Minibinder variants against UPF0260 protein D5R81_04100

The target is UPF0260 protein D5R81_04100, from Gammaproteobacteria.

Target sequence: MPFWESKSLAEMSTEEWESLCDGCGKCCLNKLIDDDTEKLYYTNSACKLLNLKQCSCKKYKNRLSIIPECTVIKIQDLPELDWLPESCAYKRLYLGQKLPSWHPLITGSKSEMHKKGMSVRGKAVCKTKIDDIENHIVSWPLEFIE

Starting binder sequence: QVVTPVLSEDARRRFFRTRNLVVDARLEGDRVRVRIRREDADPDDEDNWFEYYLRRRGRRGDRSLPWSFRFNRLRIRFFLQ

All structures and binding outcomes here come from computation, not measurement.

The first variant puts phenylalanine in place of the binder's Trp67 and lysine in place of Arg73. Trp67, on a strand, lies against target Leu32, Ile33, Tyr41 and Ile137, while Arg73, in a loop, forms salt bridges with target Asp77 and Glu80. With both swaps in place, the binder is predicted to fall far short of the start. No reliable pose emerges. The smaller ring may underfill a broad hydrophobic patch, though either swap could contribute.

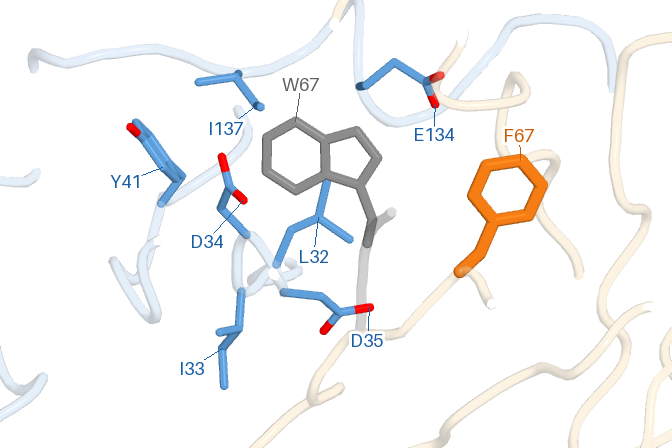
Phenylalanine (orange) in place of Trp67 (gray), overlaid on the earlier pose, with target residues including Leu32, Tyr41 and Ile137 in blue. The close-ups each come from a single predicted structure, whose polar contacts are dashed; the text goes by what most predictions agree on, which may be fewer bonds.

The start remains the current lead, and next takes isoleucine in place of Arg37 and aspartate in place of Phe71, both on strands. Arg37 grazes target Pro68, and Phe71 rests on target Glu69. Once these swaps are introduced, predicted binding becomes much weaker, and the pose is uncertain. Aspartate plausibly suffers from losing the ring and bringing negative charge toward Glu69.

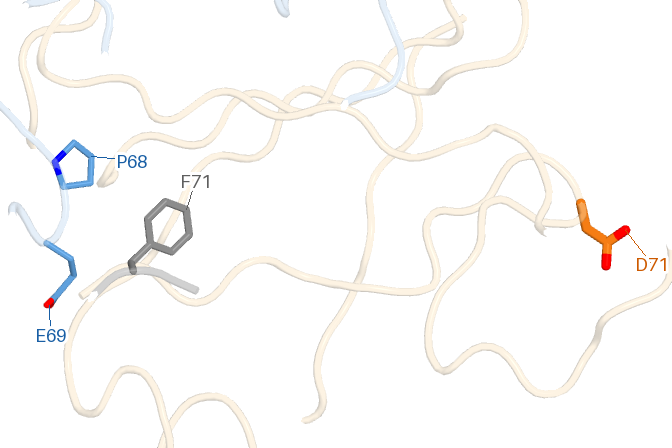
Aspartate in place of Phe71, overlaid on the earlier pose beside target Pro68 and Glu69.

Asparagine goes in place of both Asp40, a loop residue with no lasting target contact, and Arg55, a strand residue paired with target Asp132. This variant's computed affinity decreases. Asn55 only brushes target Asp132 and Glu134, so the missing salt bridge is a likely cost, although other contacts also shift.

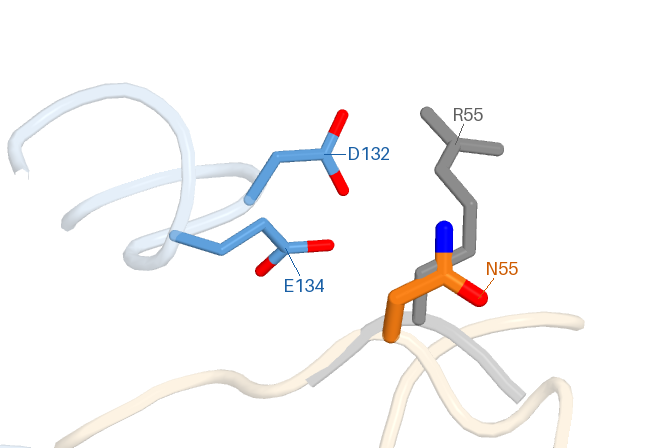
Asparagine in place of Arg55, near target Asp132 and Glu134.

The next variant has proline in place of Ser68 and leucine in place of Asn72. Ser68 pairs its strand backbone with target Ile33 and hydrogen-bonds to Asp35; Asn72, in a loop, touches target Thr71. With these swaps, the modelled binder appears to trail the current lead badly and finds no dependable pose. Proline lacks a backbone amide hydrogen and bends strands, which could spoil the pairing.

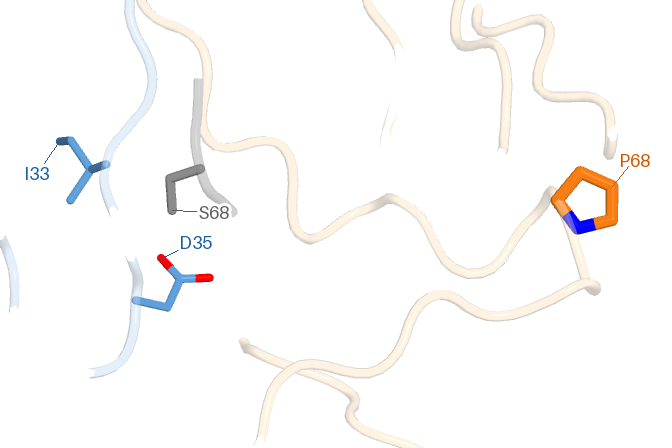
Proline in place of Ser68, overlaid on the earlier pose beside target Ile33 and Asp35.

One binder loop takes alanine in place of Arg59, which has no regular target partner, and methionine in place of Arg60, which forms a salt bridge with target Asp36. Once both are in, the design becomes a much weaker binder in prediction. Neither new residue holds a target contact. Removing two positive charges near an acidic target loop probably costs electrostatic attraction.

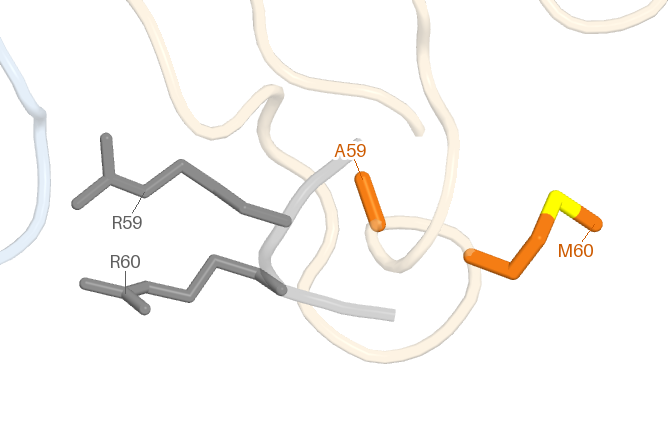
Methionine in place of Arg60 and alanine in place of Arg59, with the old binder overlaid on the new pose.

Two strands change next, with leucine in place of Tyr53 and lysine in place of Arg75. Tyr53 leans on target Ile130 and shares a backbone hydrogen bond with Ile133. Arg75 lies over target Ile33 and pairs with Asp35 and Glu38. The variant's predicted affinity drops sharply. Without a trustworthy pose, the contacts cannot show whether the lost ring or the altered basic side chain matters more.

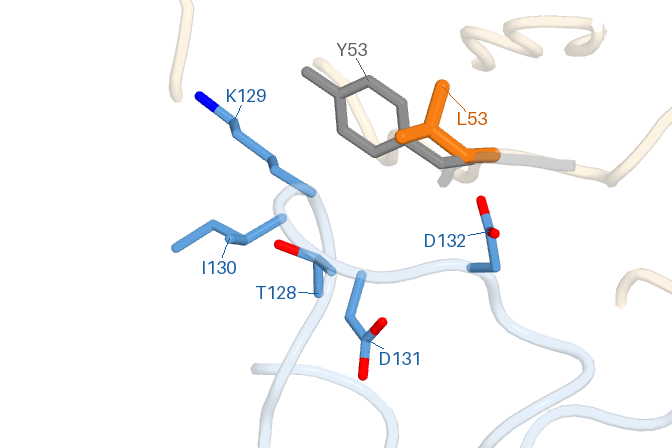
Leucine in place of Tyr53, beside the target stretch from Thr128 to Asp132.

Another variant carries arginine in place of Asn20, a loop residue without a consistent contact, and tryptophan in place of Ile36, a strand residue touching target Pro68. With these in place, the binder is predicted to roughly match the current lead, and neither is kept. Arg20 reaches target Pro68, while Trp36 makes no lasting contact. Gains and losses around that proline may cancel.

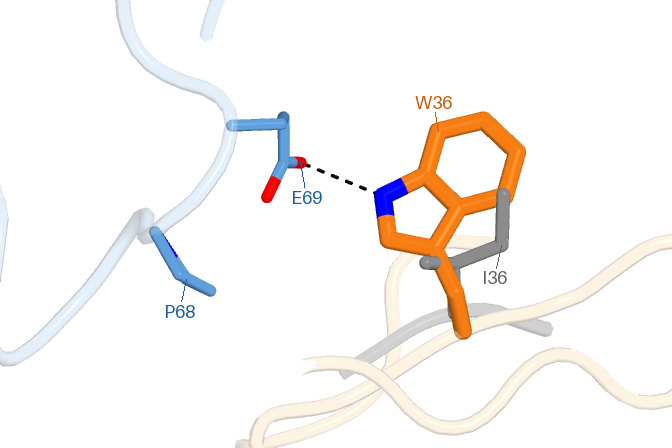
Tryptophan in place of Ile36, with target Pro68 and Glu69.

Phenylalanine in place of Arg70 comes with lysine in place of Arg73. Arg70 pairs its strand backbone with target Lys31 and lies against Lys31, Ile33 and Leu40; Arg73 bridges to target Asp77 and Glu80. Once the swaps are made, predicted binding is about as tight as before, so the current lead stands. Phe70 keeps the old contacts and adds target Trp83, perhaps offsetting Lys73's loss of target Glu80. Tolerance of Lys73 here points to Phe67 as the likelier problem in the first variant.

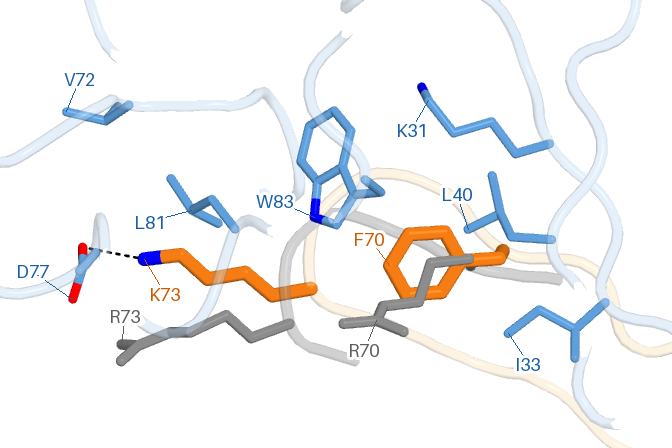
Phenylalanine in place of Arg70 and lysine in place of Arg73, near target Lys31, Ile33, Leu40, Asp77 and Trp83.

Next come asparagine in place of Phe71 and leucine in place of Asn72, neighbors that touch target Glu69 and Thr71 respectively. The variant's computed affinity falls steeply, and its placement is unresolved. Both polar replacements of Phe71 fare poorly, suggesting the ring matters, but so do both variants with Leu72, and neither change is tested alone.

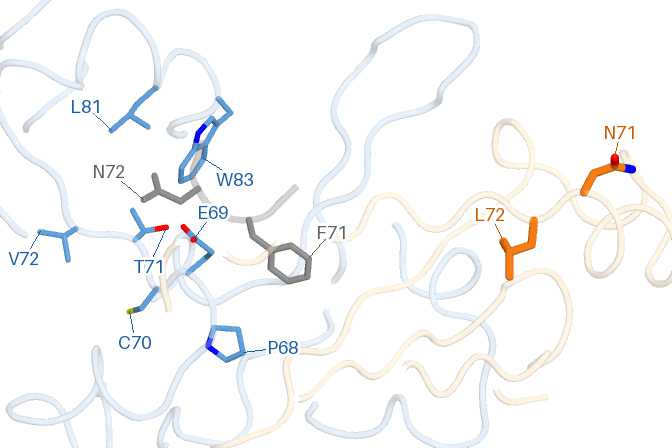
Asparagine in place of Phe71 and leucine in place of Asn72, overlaid on the earlier pose near target Glu69, Thr71 and Trp83.

Lysine goes in place of the binder's Arg31, a strand residue paired with target Asp132, and asparagine in place of Arg73, the partner of target Asp77 and Glu80. With these swaps, the binder is predicted to outbind the current lead, and both carry forward. Asn73 trades the salt bridges for a backbone hydrogen bond with target Glu69 and a hydrogen bond to Thr71. Binder Lys31 only skims target Asp131, while binder Phe50 gains target Thr128 and Ile130. The short amide may let its loop settle closer, though the two swaps cannot be separated.

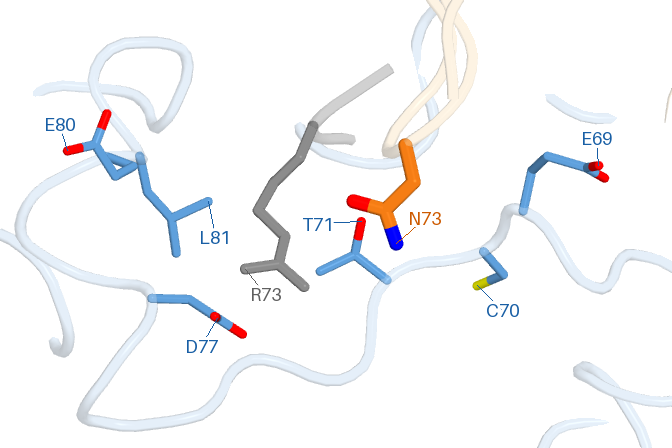
Asparagine in place of Arg73, with target Glu69, Thr71, Asp77 and Glu80.

The new lead takes histidine in place of Glu51 and arginine in place of Tyr53. Their strand makes backbone hydrogen bonds with target Thr128, Ile130 and Ile133; Glu51 also bridges to target Lys129, and Tyr53 touches target Asp131. Once these swaps are introduced, modelled binding becomes far weaker. Arg53 gains a salt bridge with target Asp132 and His51 a backbone bond to target Lys127, but the Lys129 bridge and the pairing with Thr128 and Ile130 disappear. The loosened strand probably outweighs those gains.

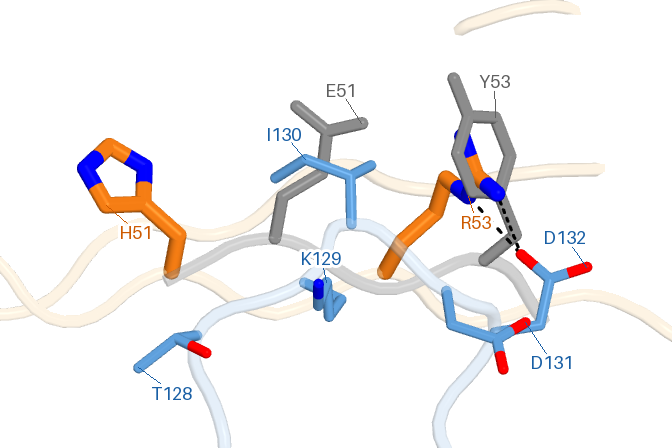
Histidine in place of Glu51 and arginine in place of Tyr53, along target Thr128 to Asp132.

Lysine in place of Arg60 is combined with glutamate in place of Arg75. Arg60 pairs with target Asp36, and Arg75 with target Asp35 and Glu38. The variant's expected affinity decreases greatly. Lys60 holds no contact despite keeping its charge, and Glu75 retains only the packing against target Ile33. An acid is probably repelled by this cluster of carboxylates.

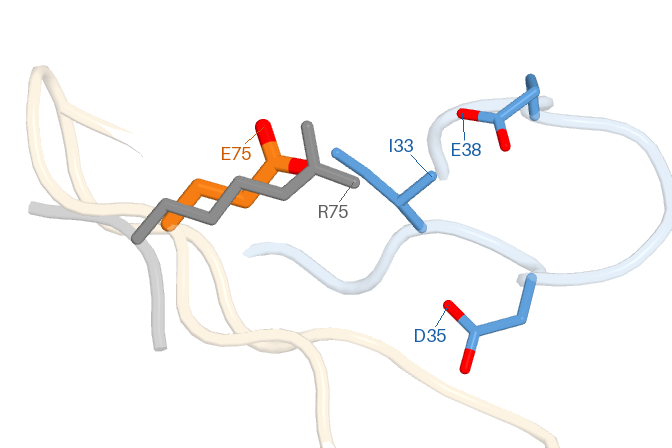
Glutamate in place of Arg75, near target Ile33, Asp35 and Glu38.

The following variant has tryptophan in place of Glu51, which bonds along target Thr128 to Ile130, and threonine in place of Trp67, which covers the target patch around Leu32, Tyr41 and Ile137. With both present, the modelled binder appears to underperform the current lead by a wide margin, with no credible pose. Threonine would cover little of that patch, consistent with the Phe67 result, and Trp51 cannot form a salt bridge to target Lys129.

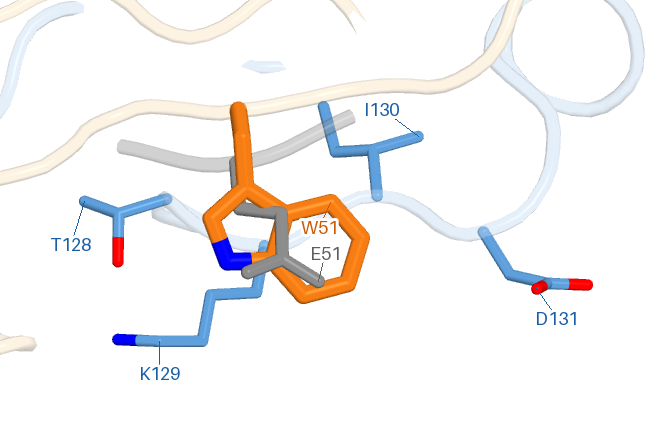
Tryptophan in place of Glu51, beside target Thr128, Lys129, Ile130 and Asp131.

Arginine returns in place of binder Lys31, which skims target Asp131, alongside lysine in place of Arg70, which lies on target Lys31 and Ile33. Once these are in, predicted binding becomes weaker. Yet Arg31 regains target Asp132, and Lys70 keeps its backbone bond while adding target Leu40 and Trp83. These contacts do not explain the decline, though elsewhere binder Leu54 and Phe71 lose target Glu134 and Cys28 respectively.

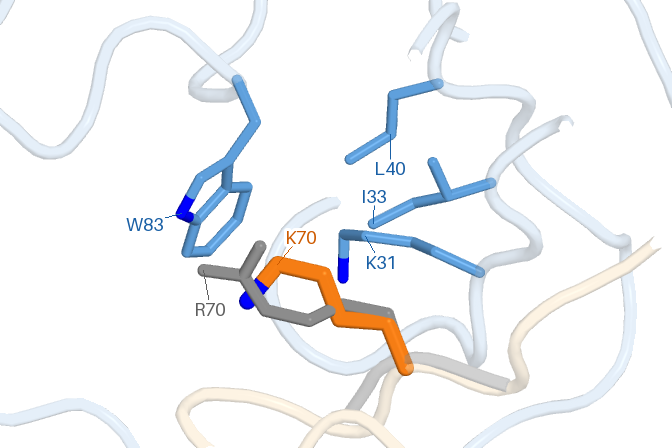
Lysine in place of Arg70, with target Lys31, Ile33, Leu40 and Trp83.

Phenylalanine goes in place of Tyr52, a strand residue against target Ile133, and methionine in place of Ser68, which hydrogen-bonds to target Ile33 and Asp35. The variant's predicted affinity increases, making it the current lead. Phe52 touches both target Ile130 and Ile133. Met68 preserves the backbone pairing that proline would disturb and lies across target Ile33 and Asp35. Binder Arg12 also engages target Gln76 and Glu80. Better nonpolar packing on the isoleucines is a plausible reason, with either swap or both responsible.

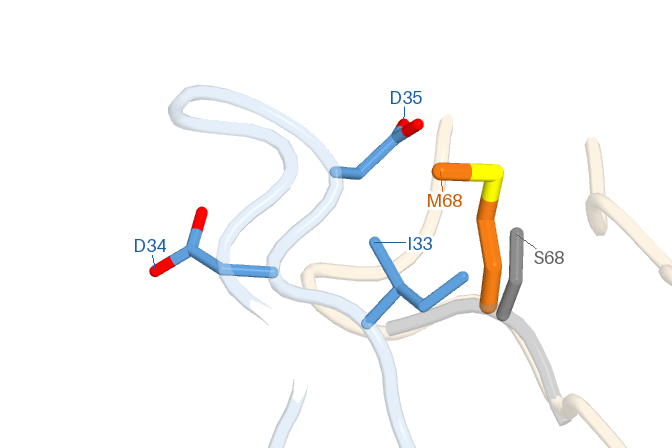
Methionine in place of Ser68, beside target Ile33, Asp34 and Asp35.

This lead receives tryptophan in place of Phe52, which contacts target Ile130 and Ile133, and arginine in place of Asn73, which bonds to the target backbone at Glu69 and Cys70. With these swaps, the binder is predicted to lag far behind the current lead. The pose shifts: Trp52 exchanges target Ile130 for Asn30, Arg73 returns to target Asp77 and Glu80, and binder Arg12 loses its hold. The larger ring may fit poorly, or the two arginines may compete for Glu80.

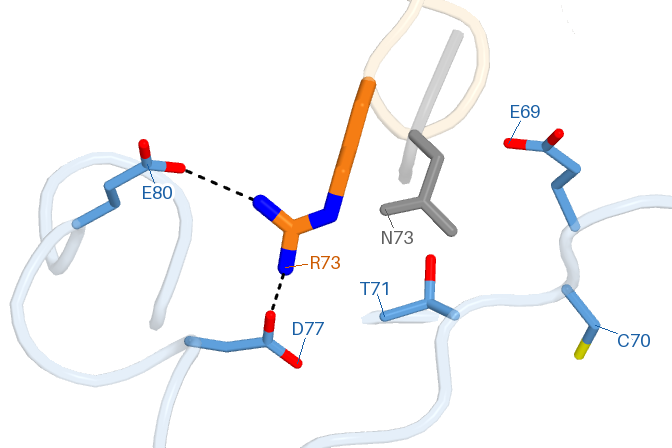
Arginine in place of Asn73, with target Glu69, Cys70, Asp77 and Glu80.

Leucine in place of Phe15, a loop residue with no persistent target contact, accompanies alanine in place of Arg70, which sits on target Lys31 and Ile33. The variant's computed affinity decreases. Ala70 keeps those contacts and Leu15 gains none, but binder Arg12 lets go of target Gln76 and Glu80. An indirect effect on the loop around Arg12 is possible.

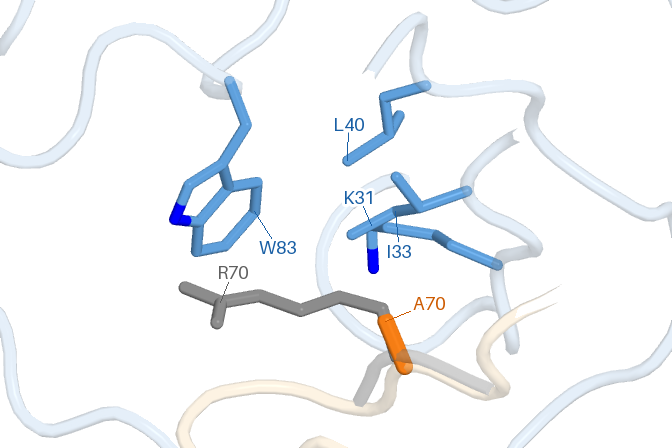
Alanine in place of Arg70, near target Lys31, Ile33, Leu40 and Trp83.

The best design overall has lysine in place of Arg31, phenylalanine in place of Tyr52, methionine in place of Ser68 and asparagine in place of Arg73. It is predicted to bind far better than the start, with a confidently modelled interface.

Final binder sequence: QVVTPVLSEDARRRFFRTRNLVVDARLEGDKVRVRIRREDADPDDEDNWFEFYLRRRGRRGDRSLPWMFRFNNLRIRFFLQ

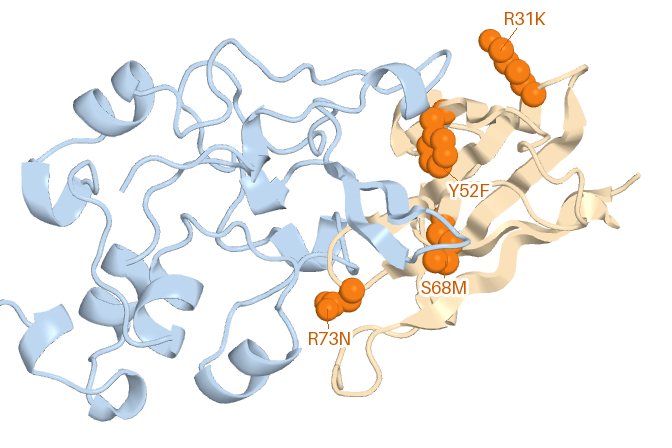
The final complex, with the target pale blue, the binder pale orange and side chains that differ from the start as orange spheres.

The predictions favor a binder that pairs two strands with the target backbone: binder positions 51 and 53 along target Thr128 to Ile133, and positions 68 and 70 along target Ile33 and Lys31. On these strands they favor tryptophan at 67 over target Leu32, Tyr41 and Ile137, phenylalanine at 52 and methionine at 68 against target isoleucines, and aromatic rings at 53 and 71. Position 70 appears to accept phenylalanine as well as arginine.

Around this core, the favored binder offers Arg55 to target Asp132, keeps Arg60, Arg75 and Arg77 on the side facing the target's acidic stretch around Asp35, and holds Glu51 by target Lys129. A short amide at 73 bonds to the target backbone while binder Arg12 takes target Glu80.

The predictions disfavor variants with proline in the paired strand, smaller residues at 67, polar residues at 71, tryptophan at 52, or less positive charge facing the target's acids. Since the swaps all come in pairs, each single-position preference remains an inference.